The target is peptidylprolyl isomerase.

Target sequence: MGVTKETITPGNGTNYPKPGDTVTMHYTGTLENGKKFDSSRDRNEYFVTKIGVGKVIKGWDEGVPQMSLGERAKLTITPDYGYGAAGVGNGLIPGNATLIFDVELIKIN

Starting nanobody, numbered sequentially along the chain: EVQLVESGGGLVQAGGSLRLSCVASGIFDFFRALAWYRQPPGNERDWVATILSTRTAYADSVKGRFTVSRDNAKNTLYLQMNSLEPEDTATYYCWDYLREIWGQGTLVTVSS

In silico complex, binder last:
């Protein structure tokens, strides 16, 4: 798979997001070298999105539904599930970058 | 279906300012990487500026003169263009990196 989940803190093991659900999360995104490119925690603001419907990168759309409510996990996302060979913004995210997200699933709907 | 609609272009004298808007239909999320490109008459599209979350990047030719920003509540991307020069004349497009779609463009003409 283009995304691998490693659990940091278990969730409830019963409630998983479905395509079209609204999820409330915290995240910290880093490149493979540890450089942070974004974090909801730095803004002290939860991130809210629909999941499984193409509103976020493919690695999130496939990785977050594997998390249960309350889980904190590390998602390792291959470039083809992220921003691909082109990257973003002339090096904001380099081409062919593996993306690492420390994510926490706080609420479903 | 997601669409991007640019506005704010027009005729302006060199040294002047314009603010372009790009309104996105549909629901945008915070991860959305968005960019401005421009296509001078008879030339290829050139990258101008990108915003990802709170991070921004600019082409050297516009750095210090142009500012990209967005208002997530309004699903709108902005380009503030100051100290305009005749070489800034182009059709300006917004670009969505995730969905790989372009807007239809807005024409900016800078006269001397």
């Amino acid at each position: 798979m283009g995304v691998t989940k490693e659990t940091i803190t278990p969730g409830n093991g019963t409630n998983y997001p479905k395509p079209g659900d609204t999820v409330t999360m915290h995240y910290t995104g880093t490149l493979e070298n540890g450089k942070k490119f974004d974090s909801s925690r730095d803004r002290n603001e939860y991130f809210v999105t629909k999941i499984g419907v193409g509103k976020v990168i493919k690695g999130w759309d496939e990785g977050v539904p594997q998390m249960s409510l309350g889980e904190r996990a590390k998602l390792t996302i291959t470039p083809d599930y992220g921003y691909g060979a082109a990257g973003v913004g002339n090096g904001l995210i380099p081409g062919n970058a593996t993306l690492i997200f420390d994510v926490e699933l706080i609420k479903i709907n | 279906e997601v669409q991007l609609v640019e506005s704010g272009g027009g005729l302006v004298q060199a040294g002047g300012s314009l603010r372009l808007s790009c309104v996105a239909s549909g629901i945008f999320d915070f991860f959305r990487a968005l960019a401005w490109y421009r296509q001078p008459p008879g030339n290829e599209r050139d990258w101008v500026a990108t915003i990802l979350s709170t991070r921004t990047a600019y082409a050297d030719s516009v750095k210090g003169r142009f500012t990209v920003s967005r208002d997530n509540a309004k699903n709108t991307l902005y380009l503030q263009m100051n100290s305009l020069e005749p070489e800034d004349t182009a059709t300006y497009y917004c670009w969505d990196y995730l969905r790989e779609i372009w807007g239809q463009g807005t024409l900016v003409t800078v006269s001397s």

All structures and changes in binding described here are computed predictions, not measurements.

Problem: Would T56P strengthen the binder's grip on the target?

Solution: No, predicted binding stays roughly where it was. The binder's Thr56, in CDR2, only grazes target Leu92, and proline finds no lasting contact. Nearby, binder Leu52 replaces Ala57 against that leucine, and binder Thr54 meets target Arg43. Position 56 seems to contribute little, and the starting sequence remains the working design.

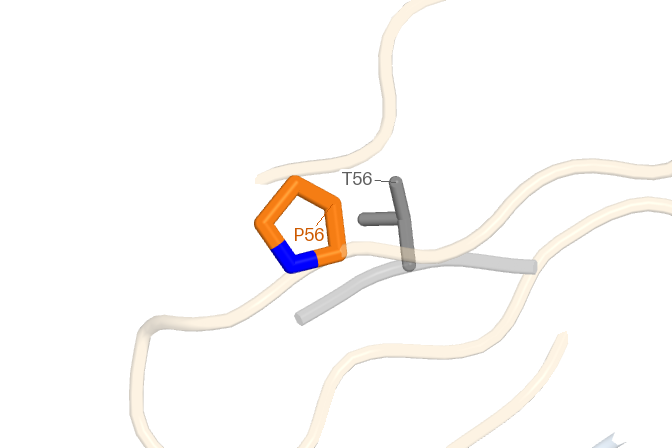
T56P, with the old side chain gray and the new one orange; target residues, blue in close-ups, are too distant to appear here. Dashes in these pictures mark polar contacts in a single prediction; a bond that most other predictions lack is treated as absent in the text.

Problem: How would you describe the impact of Y97N on binding?

Solution: Negative, according to the prediction. The binder's Tyr97, in CDR3, rests against target Val88, whereas asparagine cannot be placed with confidence. Losing the ring's nonpolar contact is a plausible cause, though the uncertain structure leaves this open. The edit is dropped.

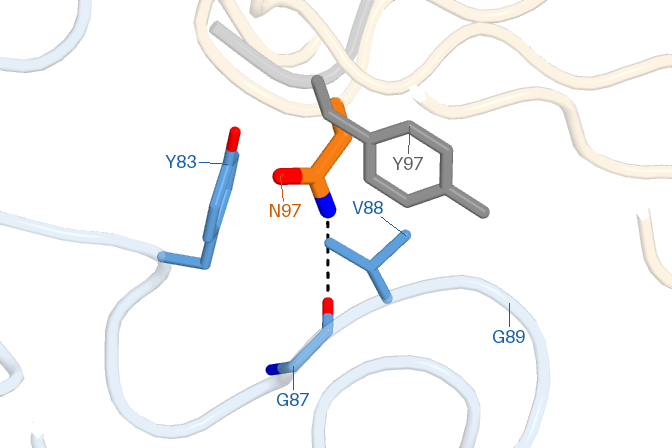
Y97N beside target Tyr83, Gly87, Val88 and Gly89.

Problem: What does F30Y/F31M do to the binder's affinity for the target?

Solution: It raises the predicted affinity. In CDR1, binder Phe31 occupies a hydrophobic pocket lined by target Tyr27, Phe47, Val56, Trp60 and Phe101. Methionine trades the Val56 contact for target Ile57, and its backbone hydrogen-bonds to target Tyr83. At binder position 30, tyrosine keeps target Phe47 but loses Arg43, while binder Asp29 stops leaning on target Lys55.

Flexible methionine may settle into the pocket more easily than a rigid ring, but neither edit can be credited alone. This mutant becomes the working design.

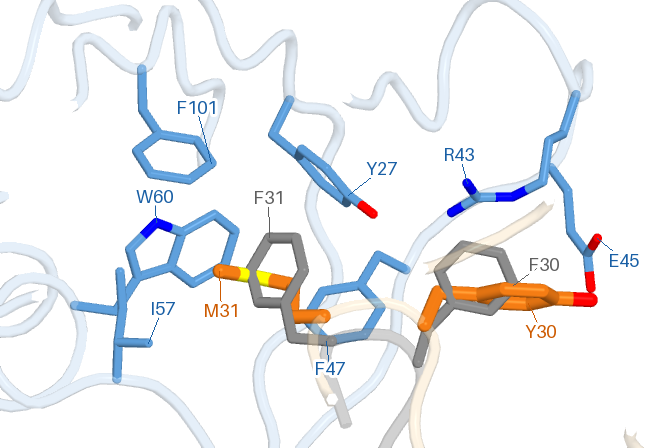
F30Y/F31M among target Tyr27, Arg43, Glu45, Phe47, Ile57, Trp60 and Phe101.

Problem: How would you characterise the binding outcome of A33L?

Solution: Predicted binding is severely impaired. The binder's Ala33, in CDR1, touches target Val88, while leucine lies against target Tyr83 instead. Binder Ile27 gains contact with target Lys55, but binder Arg99 loses its hydrogen bond to the backbone of target Gly54. Leucine may be too bulky for this spot, and it is not kept.

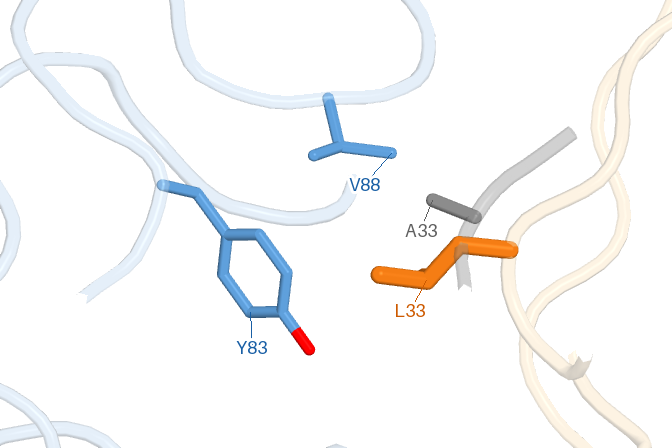
A33L next to target Tyr83 and Val88.

Problem: What impact does A33P/Y97Q have on the bound state?

Solution: The modelled bound state is stabilised. Binder Pro33 keeps alanine's contact with target Val88 and adds Tyr83. In the working design, binder Tyr97 touches target Val88 and hydrogen-bonds to the Gly89 backbone; glutamine bonds to the backbone of target Gly87 instead. Binder Met31 gains target Val56 and binder Leu98 gains target Tyr83, although binder Arg99 loses its bond to target Gly54.

Proline's compact ring may add packing without leucine's bulk, and glutamine's amide suits exposed backbone, but their contributions cannot be separated. Both edits enter the working design.

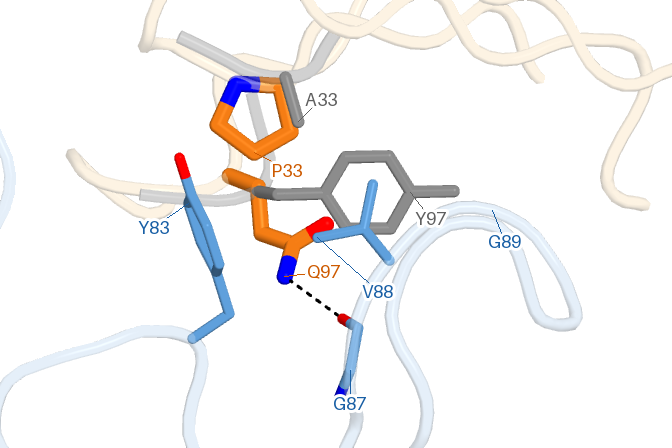
A33P/Y97Q with target Tyr83, Gly87, Val88 and Gly89.

Problem: Is the S53M/A57K mutant predicted to strengthen or weaken binding?

Solution: It is predicted to weaken binding greatly. In CDR2, binder Ser53 hydrogen-bonds to target Asp38 and Arg43. Methionine gives up those bonds and presses against target Tyr27, Asp38 and Phe101. At binder position 57, lysine exchanges alanine's packing against target Gly89 and Leu92 for a hydrogen bond to the Asn90 backbone. Binder Arg32 also loses its bond to the backbone of target Lys55.

Removing a hydroxyl from between charged partners is probably costly, though either edit could be responsible. Neither is kept.

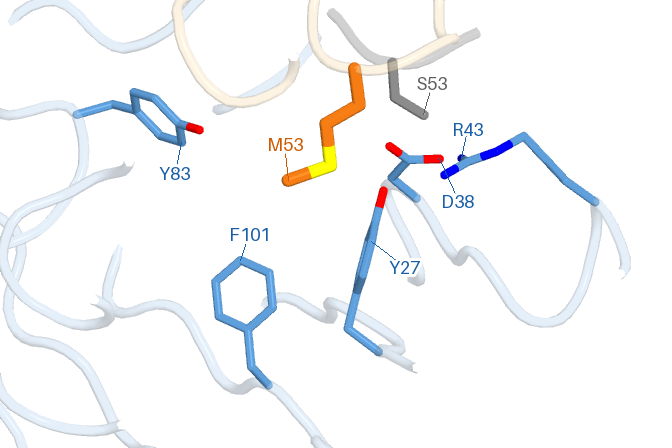
S53M among target Tyr27, Asp38, Arg43, Tyr83 and Phe101.

Problem: Would I27L/A57I strengthen the binder's grip on the target?

Solution: No, the predicted grip weakens. Binder Ile27, in CDR1, lies against target Lys55, which leucine hardly reaches. At binder position 57, isoleucine keeps target Leu92 but shifts from Gly89 to Asn90, and the binder's framework Trp47 loses Gly89 too. The larger residue may nudge this target loop away, although the loss could equally come from position 27. The working design stands.

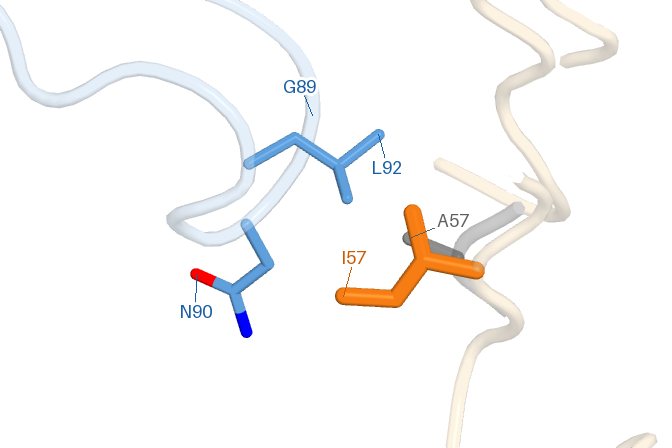
A57I beside target Gly89, Asn90 and Leu92.

Problem: How would you describe the impact of Y30D/Q97L on binding?

Solution: Strongly negative, as computed. Binder Tyr30 now rests on target Arg43 and hydrogen-bonds to Glu45; aspartate replaces this with a salt bridge to the arginine. Leucine at binder position 97 touches target Val88 but forfeits glutamine's bond to the Gly87 backbone. That missing bond, or a negative charge near target Glu45, may outweigh the salt bridge. Both edits are discarded.

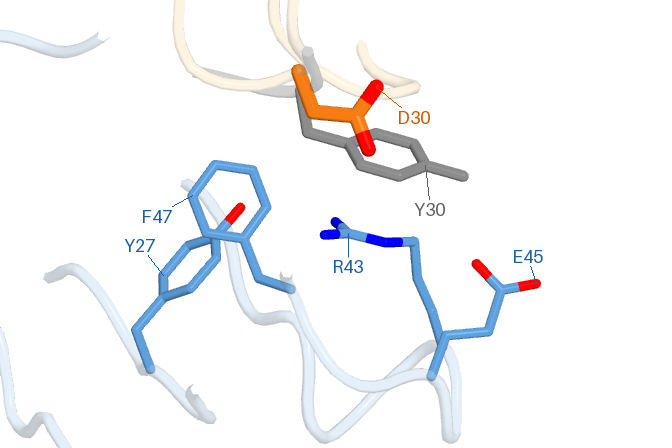
Y30D with target Tyr27, Arg43, Glu45 and Phe47.

Problem: What does A57V do to the binder's affinity for the target?

Solution: It lowers the expected affinity. Valine touches target Gly89 and Leu92 just as alanine does, and binder Leu52 gains contact with Leu92, so the contacts do not explain the decline. A preference for a small side chain would fit this result and the earlier lysine and isoleucine mutants. Alanine stays.

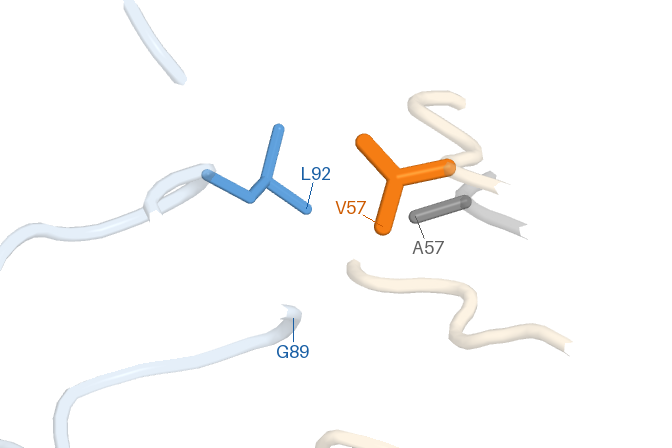
A57V next to target Gly89 and Leu92.

Problem: How would you characterise the binding outcome of M31Y/T54W?

Solution: Modelled binding is greatly impaired. Binder Met31 sits against target Val56, Ile57, Trp60 and Phe101, and binder Thr54, in CDR2, against target Arg43. Neither replacement can be positioned reliably, so there are no new contacts to interpret. A hydroxyl in the hydrophobic pocket or a bulky indole beside it might disrupt the fit. The working design is unchanged.

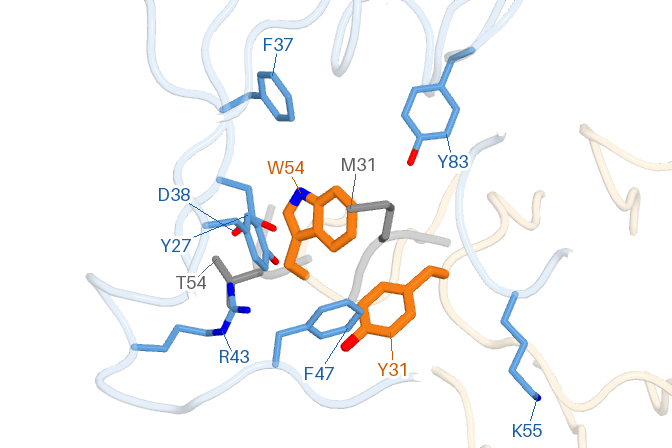
M31Y/T54W among target Tyr27, Phe37, Asp38, Arg43, Phe47, Lys55 and Tyr83.

Problem: What impact does R55K have on the bound state?

Solution: The predicted stability is essentially unaltered. Binder Arg55, in CDR2, touches target Phe37 and Leu92 and hydrogen-bonds to the latter's backbone, but lies near the like charge of target Lys35. Lysine retains only the Phe37 contact. Reduced repulsion may offset the lost interactions, and arginine stays.

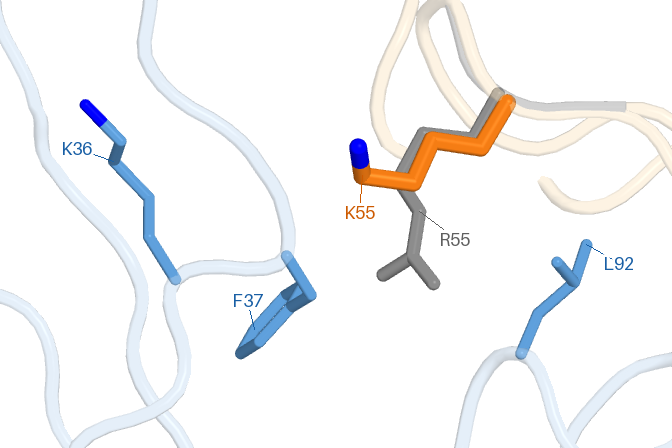
R55K beside target Lys36, Phe37 and Leu92.

Problem: Is the Q97V mutant predicted to strengthen or weaken binding?

Solution: It is predicted to weaken it. Valine cannot reproduce the hydrogen bond from binder Gln97 to the backbone of target Gly87, and makes no consistent contact of its own. The position seems to favor a hydrogen-bonding side chain with reach: tyrosine and glutamine qualify, whereas asparagine is shorter and leucine and valine are nonpolar. Glutamine is retained.

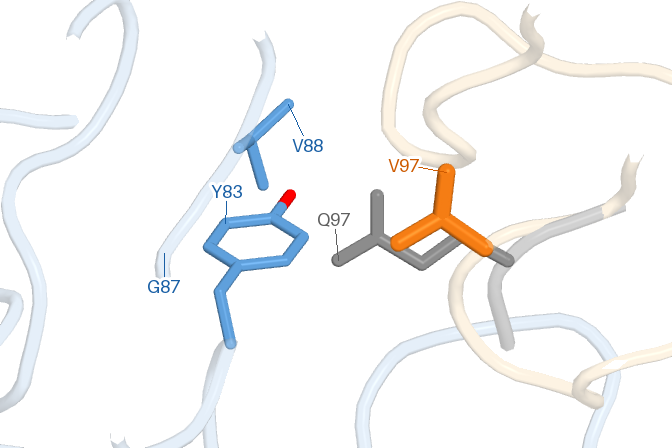
Q97V with target Tyr83, Gly87 and Val88.

Problem: Would D29N strengthen the binder's grip on the target?

Solution: Yes, predicted binding strengthens. Binder Asp29, in CDR1, rests against target Phe47. Asparagine preserves this and adds a hydrogen bond to the backbone of target Lys55. The backbone of binder Gly26 also bonds to that lysine, and binder Met31 gains target Phe47. The likely advantage is that an amide can donate a hydrogen bond where a similarly sized carboxylate cannot. The edit joins the working design.

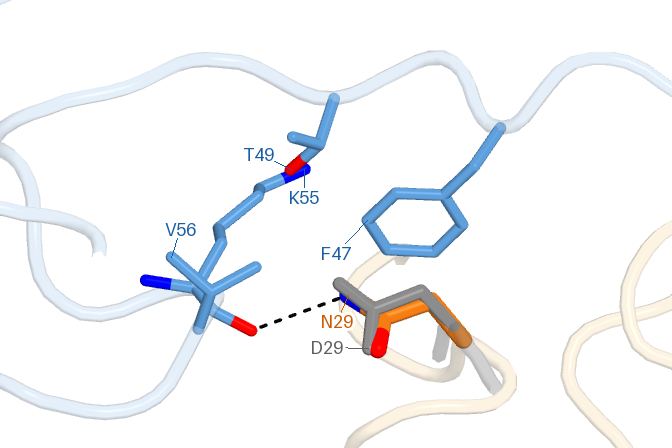
D29N among target Phe47, Thr49, Lys55 and Val56.

Problem: How would you describe the impact of R32Y/L98I on binding?

Solution: It is expected to be strongly negative. Tyrosine at binder position 32, in CDR1, keeps arginine's hydrogen bonds to the backbone of target Gly54 and Lys55 and adds packing against the lysine. In CDR3, binder Leu98 touches target Val56, Ile57 and Tyr83, but isoleucine reaches only Tyr83. Target Lys55 also loses its bond to binder Gly26 and now has the positive binder Arg99 nearby.

Isoleucine branches closer to the backbone and may cover this hydrophobic patch poorly, though its effect is not isolated. Neither edit is kept.

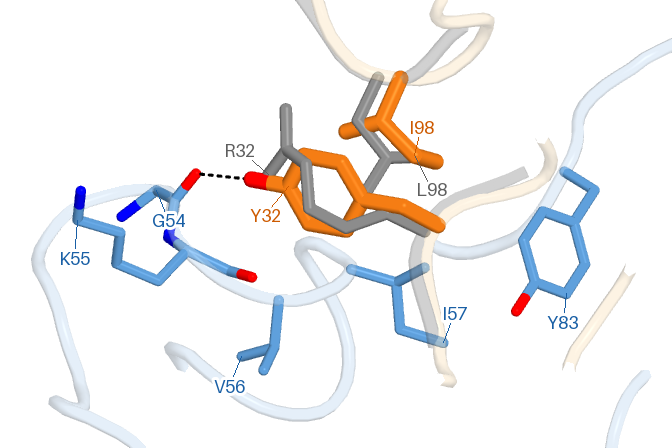
R32Y/L98I with target Gly54, Lys55, Val56, Ile57 and Tyr83.

Problem: What does L98E do to the binder's affinity for the target?

Solution: It sharply lowers the computed affinity. Leucine's packing against target Val56, Ile57 and Tyr83 dwindles to a glancing contact with Val56, and binder Arg32 loses its bond to the backbone of target Gly54. A carboxylate is costly to bury, and this result, like the isoleucine mutant, suggests that the patch needs full nonpolar coverage. Leucine stays.

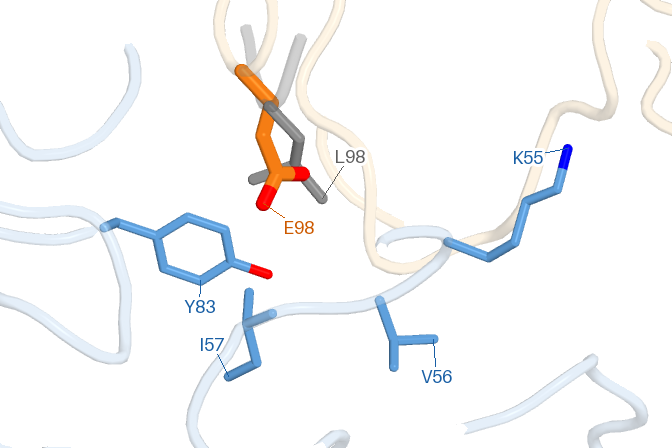
L98E beside target Lys55, Val56, Ile57 and Tyr83.

Problem: How would you characterise the binding outcome of M31F/S53H?

Solution: Predicted binding is heavily impaired. Phenylalanine at binder position 31 keeps all of methionine's contacts and adds target Tyr27, so the pocket contacts show no obvious penalty. Histidine at binder position 53 holds on to target Asp38 but loses serine's hydrogen bond to Arg43, and binder Gly26 loses its bond to target Lys55. As with methionine at 53, a large residue may fit serine's site poorly, but neither substitution is tested alone. Both edits are dropped.

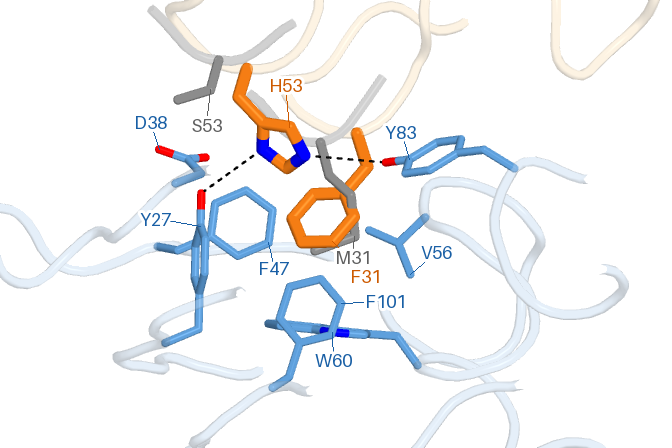
M31F/S53H among target Tyr27, Asp38, Phe47, Val56, Trp60, Tyr83 and Phe101.

The best design carries D29N/F30Y/F31M/A33P/Y97Q. Its interface is confidently modelled, and it is predicted to bind far better than the starting nanobody.

Final sequence: EVQLVESGGGLVQAGGSLRLSCVASGIFNYMRPLAWYRQPPGNERDWVATILSTRTAYADSVKGRFTVSRDNAKNTLYLQMNSLEPEDTATYYCWDQLREIWGQGTLVTVSS

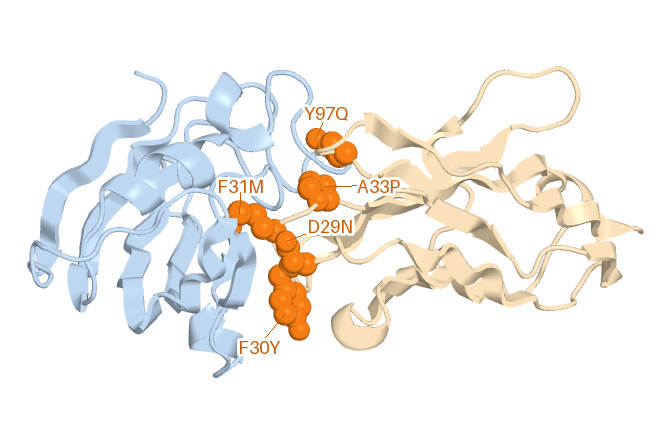
The whole final complex, with the target pale blue, the binder pale orange and side chains that differ from the start as orange spheres.

Against this target, the predictions favor a hydrophobic centre surrounded by hydrogen bonds. Binder Met31 fills the pocket of target Phe47, Val56, Ile57, Trp60 and Phe101, with binder Tyr30 nearby on target Arg43. Binder Leu98 covers target Val56, Ile57 and Tyr83, and the binder's compact Pro33 meets target Tyr83 and Val88. The gains involving positions 30, 31 and 33 come only from paired edits.

Around this centre, the predictions favor neutral amides at binder positions 29 and 97, which reach the backbone of target Lys55 and Gly87. They also support keeping a small polar serine at 53, beside target Asp38 and Arg43, and alanine at 57, beside target Leu92. Binder positions 55 and 56 tolerate the substitutions tried.

The predictions argue most directly against leucine at binder position 33, valine at 57, short side chains at 97 and glutamate at 98. Less certainly, because the edits come in pairs, they also disfavor aspartate at 30, aromatic rings at 31 and added bulk at 53 or 54.